# A nanobody against a Rathayibacter ArsR/SmtB family transcription factor

The target is an ArsR/SmtB family transcription factor from Rathayibacter, or possibly one domain of it.

Target sequence: MDAPRDDDHGDLLRAMKALSNPSKVDIIRYLASVPQATGGLIQASTNLARATLNLHLRELEDLHLVTVDVDLPRGQRTGYGPRYSLDVKRLESIADQQKRFLLRLTDDPPSDTGPAGASAR

Starting nanobody, numbered sequentially along the chain: EVQLQASGGGLVQPGGSLRLSCAASGITVSSFAMSWYRQAPGKQREVVATISTKGIPAYQDSVEGRFTISRDMAKNTVYLQMNSLKPEDTAVYFCNAIRVSGNLLNYWGQGTQVTVSS

Predicted starting complex, target first:
Amino acid sequence: MDAPRDDDHGDLLRAMKALSNPSKVDIIRYLASVPQATGGLIQASTNLARATLNLHLRELEDLHLVTVDVDLPRGQRTGYGPRYSLDVKRLESIADQQKRFLLRLTDDPPSDTGPAGASAR
Amino acid sequence: EVQLQASGGGLVQPGGSLRLSCAASGITVSSFAMSWYRQAPGKQREVVATISTKGIPAYQDSVEGRFTISRDMAKNTVYLQMNSLKPEDTAVYFCNAIRVSGNLLNYWGQGTQVTVSS
Repeated sequence: MDAPRDDDHGDLLRAMKALSNPSKVDIIRYLASVPQATGGLIQASTNLARATLNLHLRELEDLHLVTVDVDLPRGQRTGYGPRYSLDVKRLESIADQQKRFLLRLTDDPPSDTGPAGASAR
Repeated sequence: EVQLQASGGGLVQPGGSLRLSCAASGITVSSFAMSWYRQAPGKQREVVATISTKGIPAYQDSVEGRFTISRDMAKNTVYLQMNSLKPEDTAVYFCNAIRVSGNLLNYWGQGTQVTVSS
């Protein structure tokens, strides 16, 4: 079921919380500067403790902000370090969803002819 | 002004060794994550090795065990020792300094060509 509703905004709110976390932002900014990187390379560039990095990468992957290049279940990835990439389109989608969510929270109830700007495309 | 001057590339036979140097000015290498990247013709630039601000190295899987990143803080220089070179290591190698915390700072050096061919 994919229809957008207020109770469907849980994923958006988790993404917004992740994007406000300084360590997750550092990971994202690093991944925006490379096509892909292993966890060790991310750790070296962000100076995060390994356990913290692993938790952040798991959360970012679960939010679809980060993708992995291995075609194996998560439990079968330990033979080679997976390579992580930023999903830029997903990040842009979250920004758009955040804008739409916040503006609707600030809107008056729908009732009448809005200003000319409100009828603009 | 920040400059990263990479050198030490060249032509080498498979199984050979090269040492790349990246001399930095305008920054202190210990204040940045220092990396070597490479780009082969027609391919995306990829990170090869990084040494953290704490001096901890990390490597791409394909070079681990063969390449060693290190730094000399007195000379403000980062090195990439490349052993057991393979034709697939042929690329232009670039030095990079990145700091993602706070203001994003991301500096690149000019490339140095490494060619592994018989």

All structures and binding outcomes here are computed, and none has been measured.

## Step 1: Tyr59 to Phe

Under the replacement of Tyr59 by Phe, the binder's predicted affinity hardly moves from that of the parent, the best design so far. Either ring at this CDR2 position only grazes the target's Thr38 and Leu41, so the hydroxyl seems to contribute little. Tyr59 stays.

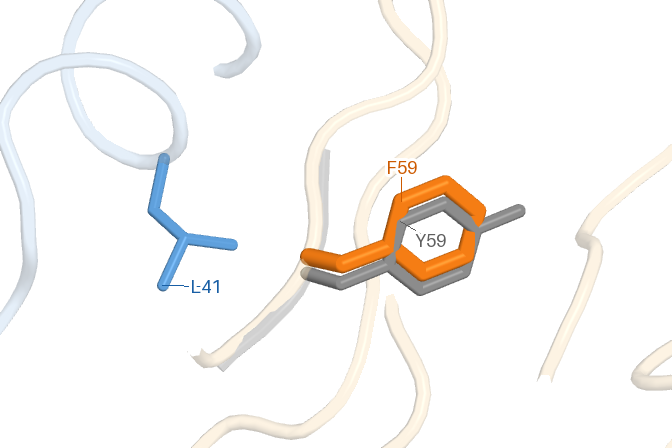
Tyr59 to Phe beside target Leu41, with the old side chain in gray, the new one in orange and the target in blue. Throughout, dashed lines are the polar contacts of just the one model drawn; some don't hold up in repeat predictions, and the text doesn't count them.

## Step 2: Ser101 to Arg

With Arg in place of Ser101, the binder is expected to bind about as well as the parent. In CDR3, the serine hydrogen-bonds to Asp26 on a target helix, while arginine lies against that aspartate and forms a salt bridge. One polar partner for the carboxylate apparently serves as well as the other, and the parent keeps Ser101.

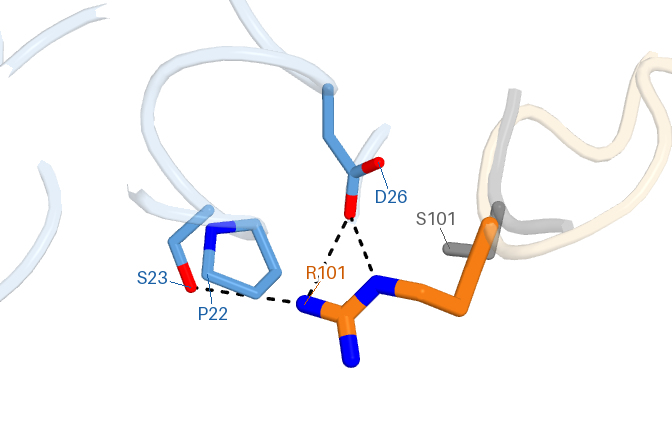
Ser101 to Arg, with target Pro22, Ser23 and Asp26.

## Step 3: Ala58 to Thr

Changing Ala58 to Thr is a large predicted step back from the parent. The CDR2 alanine rests against the target's helical Gly40 and Leu41, whereas the threonine variant cannot be placed reliably on the target. A glycine lets a partner come very close to the helix backbone, probably too close to admit a branched side chain. Ala58 is retained.

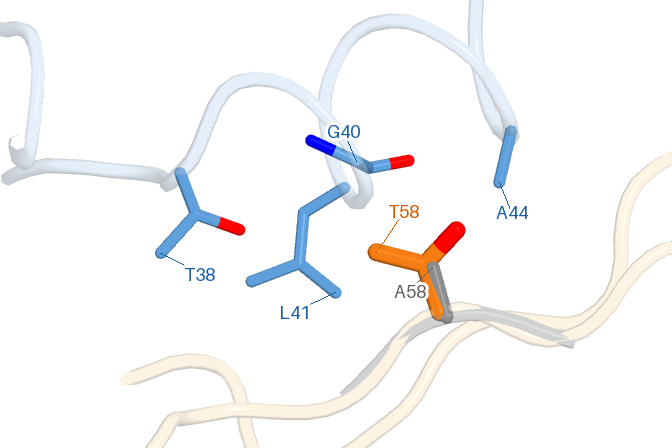
Ala58 to Thr overlaid on the parent's pose, with target Thr38, Gly40, Leu41 and Ala44.

## Step 4: Ser52 to Tyr

Where Ser52 becomes Tyr, predicted affinity drops steeply. This CDR2 serine sits against the target's Ala44, further along the same helix. The variant has no trustworthy binding geometry to inspect, but the likely trouble is an aromatic ring in a space sized for serine. The replacement is dropped.

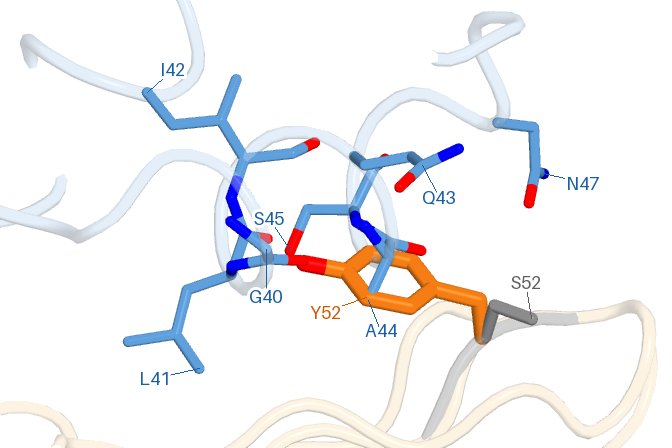
Ser52 to Tyr overlaid on the parent's pose, with target Gly40 through Ser45 and Asn47.

## Step 5: Tyr59 to Pro

With Tyr59 replaced by Pro, modelled affinity moves downward. Proline keeps no stable contact with the target, and the neighboring binder residue, Ala58, loses its packing against target Gly40. Since Phe is tolerated here, the cost may come from losing the ring or from proline's constraint on the backbone. Tyr59 stays again.

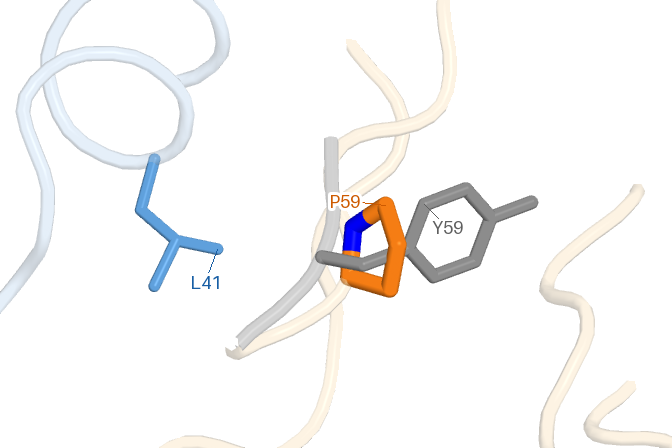
Tyr59 to Pro beside target Leu41.

## Step 6: Thr50 to Gln

With Gln in place of Thr50, the binder is predicted to bind far worse. Like Ser52, this CDR2 threonine lies against the target's Ala44, and again the variant finds no convincing way to dock. A longer side chain with a polar amide probably fits poorly opposite that small methyl group. The parent is unchanged.

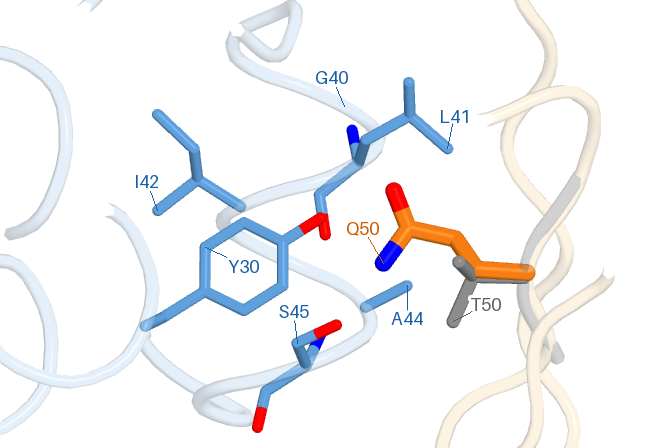
Thr50 to Gln overlaid on the parent's pose, with target Tyr30, Leu41, Ala44 and Ser45 among the residues drawn.

## Step 7: Leu104 to Tyr

Changing Leu104 to Tyr is a predicted improvement on the parent. The CDR3 leucine only brushes Arg29 on the target, while tyrosine packs against it. An aromatic ring offers a broad face to both the aliphatic stem and the guanidinium of an arginine, which plausibly explains the gain. Tyr104 is carried forward in the new parent.

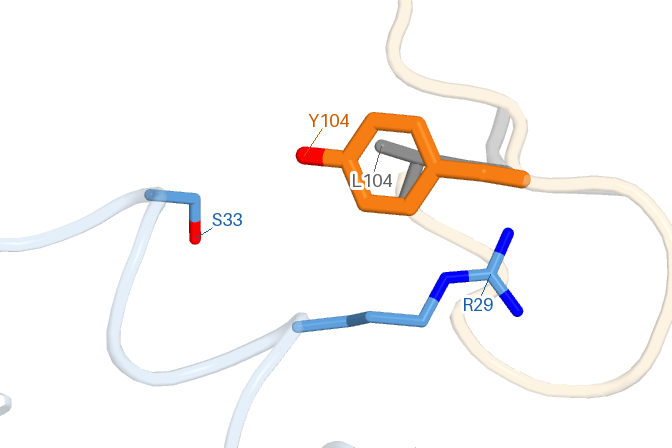
Leu104 to Tyr, with target Arg29 and Ser33.

## Step 8: Asn103 to Asp

Where Asn103 becomes Asp, predicted affinity is essentially preserved. A negative charge near the target's Arg29 could in principle help, but this CDR3 residue makes only glancing contact in either form, and no salt bridge appears. The parent keeps Asn103.

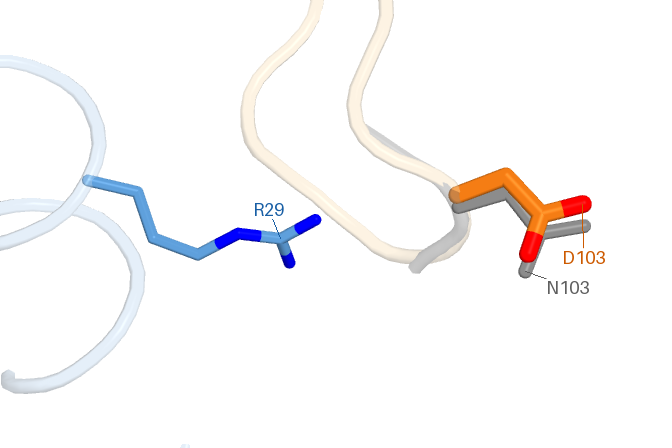
Asn103 to Asp beside target Arg29.

## Step 9: Asn106 to Met

Under the replacement of Asn106 by Met, computed affinity falls. Both side chains at this CDR3 position merely skim the target's Ser33, so the contacts do not explain the loss. Asn106 is retained.

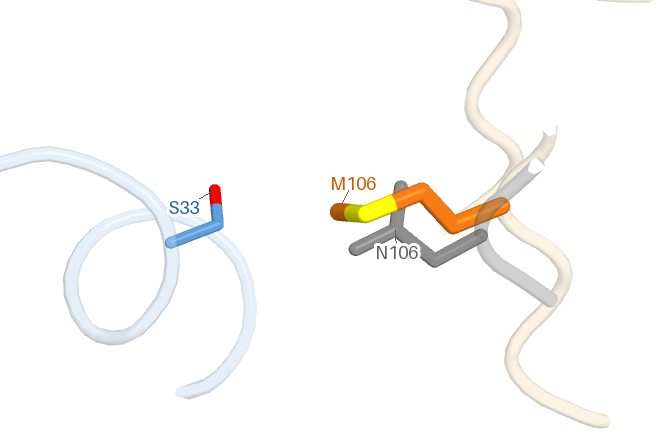
Asn106 to Met beside target Ser33.

## Step 10: Val100 to Ile and Gly102 to Pro

With Val100 replaced by Ile and Gly102 by Pro, the binder is expected to bind much worse. In the parent, Val100 nestles among the target's Asp26, Arg29, Tyr30 and Thr46, and the backbones of both CDR3 residues hydrogen-bond to Arg29. Ile100 still meets Asp26 and Tyr30 and reaches Ser45, but gives up Arg29 and Thr46, while Pro102 has no lasting target contact.

The backbone bonds to Arg29 are gone, which suggests that the loop has changed shape or position. Either the added bulk or the rigid proline could be responsible, and neither is kept.

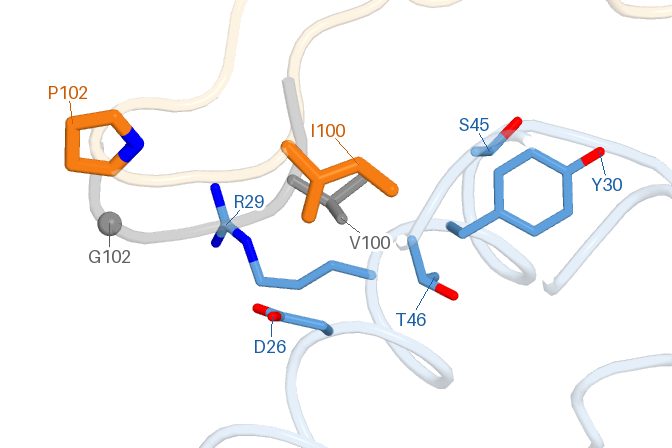
Val100 to Ile and Gly102 to Pro, with target Asp26, Arg29, Tyr30, Ser45 and Thr46.

## Step 11: Ala33 to Lys

Changing the binder's Ala33 to Lys is a severe predicted regression. The CDR1 alanine packs against Ser45, on the target helix that CDR2 also covers, and the lysine variant yields no dependable model of the complex. A long, charged side chain probably has nowhere to go in so close a contact. Ala33 stays.

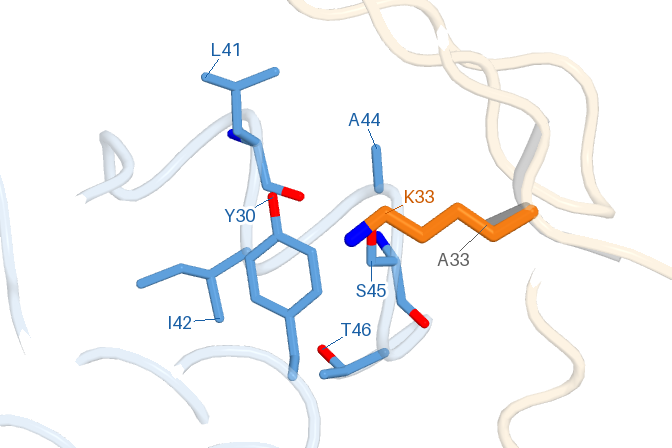
Ala33 to Lys overlaid on the parent's pose, with target Tyr30, Ala44, Ser45 and Thr46 among the residues drawn.

## Step 12: Ser101 to Val

Where Ser101 becomes Val, predicted affinity falls sharply. Valine cannot make the serine's hydrogen bond to the target's Asp26, and it sits only loosely by Asp26 and Thr46. Given that Arg is tolerated, the likely lesson is that a polar group suits this spot beside a carboxylate and a branched hydrocarbon does not. The replacement is discarded.

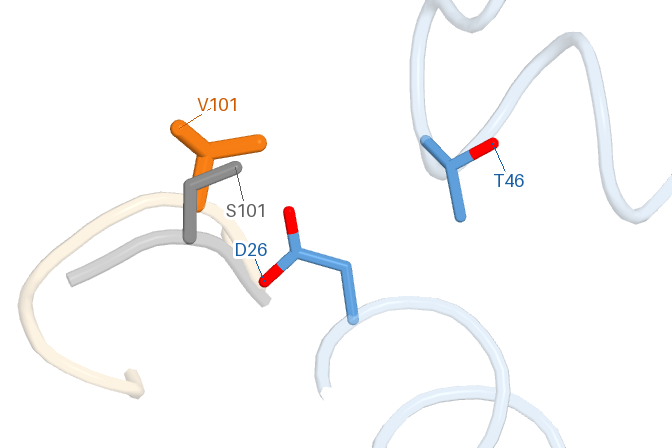
Ser101 to Val, with target Asp26 and Thr46.

## Step 13: Ala33 to Arg and Tyr59 to Phe

With the binder's Ala33 replaced by Arg and Tyr59 by Phe, modelled affinity moves far downward. The parent's contacts, Ala33 against target Ser45 and Tyr59 lightly on Thr38 and Leu41, give way to a complex with no reliable arrangement. Phe59 alone made little difference in the starting design, so suspicion falls on Arg33, which is long and charged like the lysine tried there. Neither is carried forward.

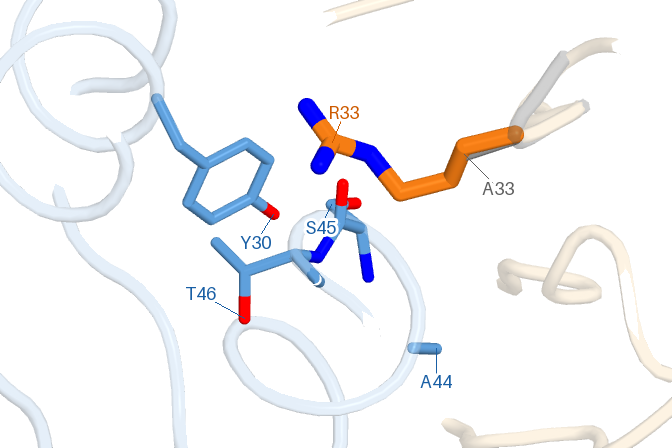
Ala33 to Arg overlaid on the parent's pose, with target Tyr30, Ala44, Ser45 and Thr46.

## Step 14: Asn103 to Asp and Tyr104 to Gly

With Asn103 replaced by Asp and Tyr104 by Gly, the binder is predicted to bind much as the parent does. Glycine gives up the ring's packing on target Arg29, and binder Ser101 loses its hydrogen bond to Asp26. Meanwhile Asp103, previously a marginal contact, hydrogen-bonds to Arg29 through its backbone.

A more flexible loop may have found another way to hold the arginine, offsetting the losses. Evidently neither the ring nor the Ser101 bond is indispensable in this setting. The parent keeps Asn103 and Tyr104.

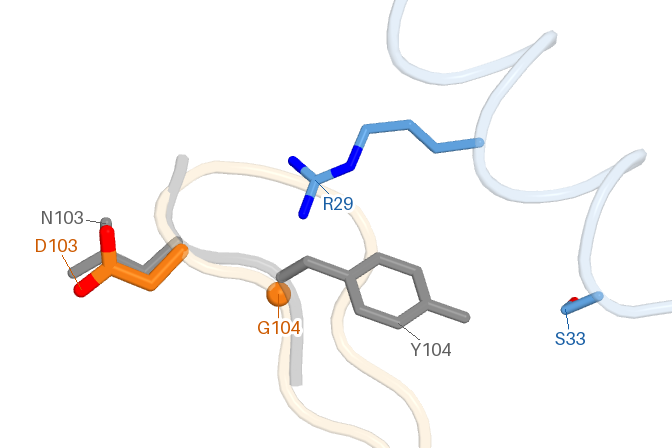
Asn103 to Asp and Tyr104 to Gly, with target Arg29 and Ser33.

## Step 15: Ile98 to Lys

Changing Ile98 to Lys improves on the parent in the prediction. The CDR3 isoleucine is only at the edge of contact with the target's Tyr30, Ser33 and Ser45. Lysine packs against Tyr30 and hydrogen-bonds to Ser33, so the benefit probably comes from its longer reach and polar tip. Lys98 joins Tyr104 in the new parent.

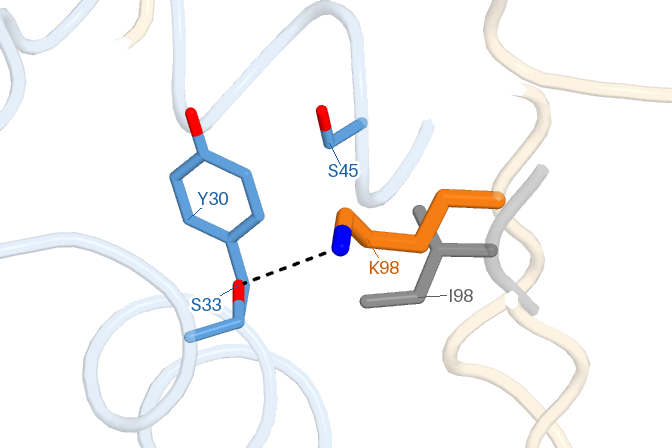
Ile98 to Lys, with target Tyr30, Ser33 and Ser45.

## Step 16: Thr53 to Tyr and Ser101 to Tyr

Where Thr53 and Ser101 both become Tyr, predicted affinity drops a long way. In CDR2, Tyr53 preserves the threonine's hydrogen bond to Asn47 in a target loop and adds packing there. Tyr101 leaves the target's Asp26 and also settles against Asn47. Losing the polar partner for Asp26 would echo the valine result, but crowding around Asn47 is possible too, and the effects cannot be separated. Both replacements are dropped.

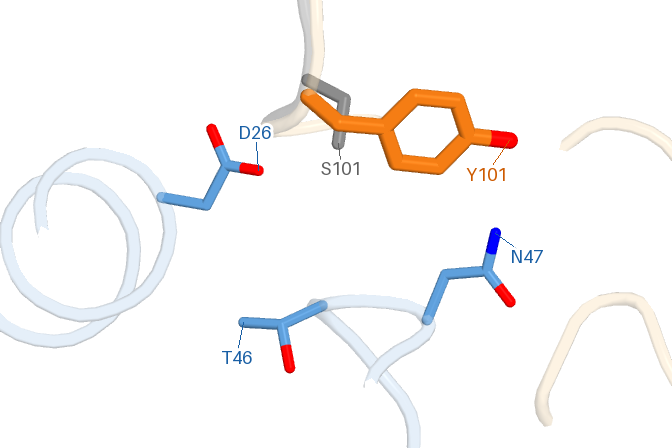
Ser101 to Tyr, with target Asp26, Thr46 and Asn47.

## Step 17: Ala33 to Pro and Tyr59 to Trp

With the binder's Ala33 replaced by Pro and Tyr59 by Trp, computed affinity moves upward. Pro33 packs against target Ser45 as alanine does, and Trp59 keeps a backbone hydrogen bond to Thr38 that Tyr59 makes in this parent.

The differences lie elsewhere. Binder Gln60 gains a hydrogen bond to the backbone of target Thr38, Lys98 shifts its packing from target Tyr30 to Ser33, and Val100 trades Thr46 for Arg29. This looks like a small reseating of the binder, though neither replacement can take the credit alone. Both are kept.

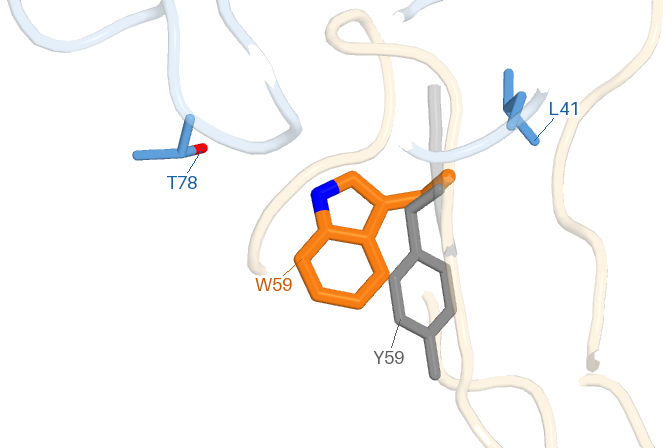
Tyr59 to Trp, with target Leu41 and Thr78.

## The resulting design

The best design overall carries Pro33, Trp59, Lys98 and Tyr104. It is predicted to bind far better than the starting nanobody, and its interface is modelled with confidence.

Final sequence: EVQLQASGGGLVQPGGSLRLSCAASGITVSSFPMSWYRQAPGKQREVVATISTKGIPAWQDSVEGRFTISRDMAKNTVYLQMNSLKPEDTAVYFCNAKRVSGNYLNYWGQGTQVTVSS

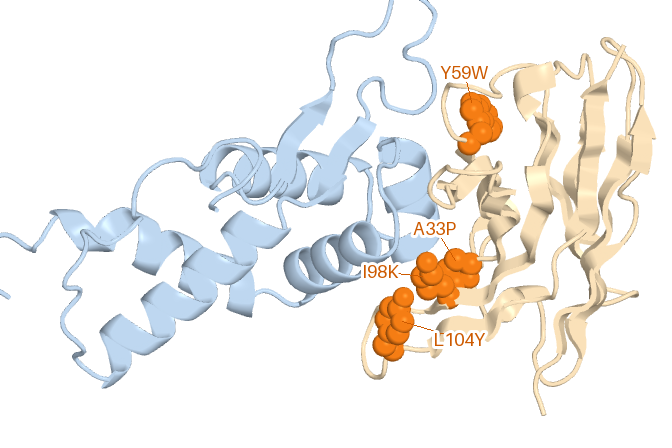
The whole final complex, with the target in pale blue, the binder in pale orange and the side chains that differ from the start as orange spheres.

## What this target wants from a binder

Against the target helix from Gly40 to Ser45, the predictions favor compact side chains: Ala or Pro at binder position 33, Thr at 50, Ser at 52 and Ala at 58. They disfavor Lys and probably Arg at 33, Gln at 50, Tyr at 52 and even Thr at 58. Position 59 accepts aromatic residues but fares worse with proline.

On the target helix from Asp26 to Ser33, the predictions favor a CDR3 that engages Arg29. Val100 packs among Asp26, Arg29 and Tyr30, the backbones of Val100 and Gly102 bond to Arg29, and Tyr104 lies against it, although Asp103 with Gly104 does about as well. Lys98 supplies a long polar side chain for target Ser33. Position 101 does best with Ser or Arg, even though the bond to Asp26 does not persist in the final model. Val101 and Met106 are best avoided, as are the pairings of Ile100 with Pro102 and Tyr53 with Tyr101.

Around these helices, binder Thr53 hydrogen-bonds to target Asn47, and the framework completes the modelled interface. The binder's Tyr37, Gln44 and Val47 cover the target's Val34, Pro35 and Leu41, Gln60 bonds to the backbone of target Gln36 and Thr38, and Asp61 forms a salt bridge with target Arg83. These framework positions are not varied here, so the case for keeping them rests on their predicted contacts alone.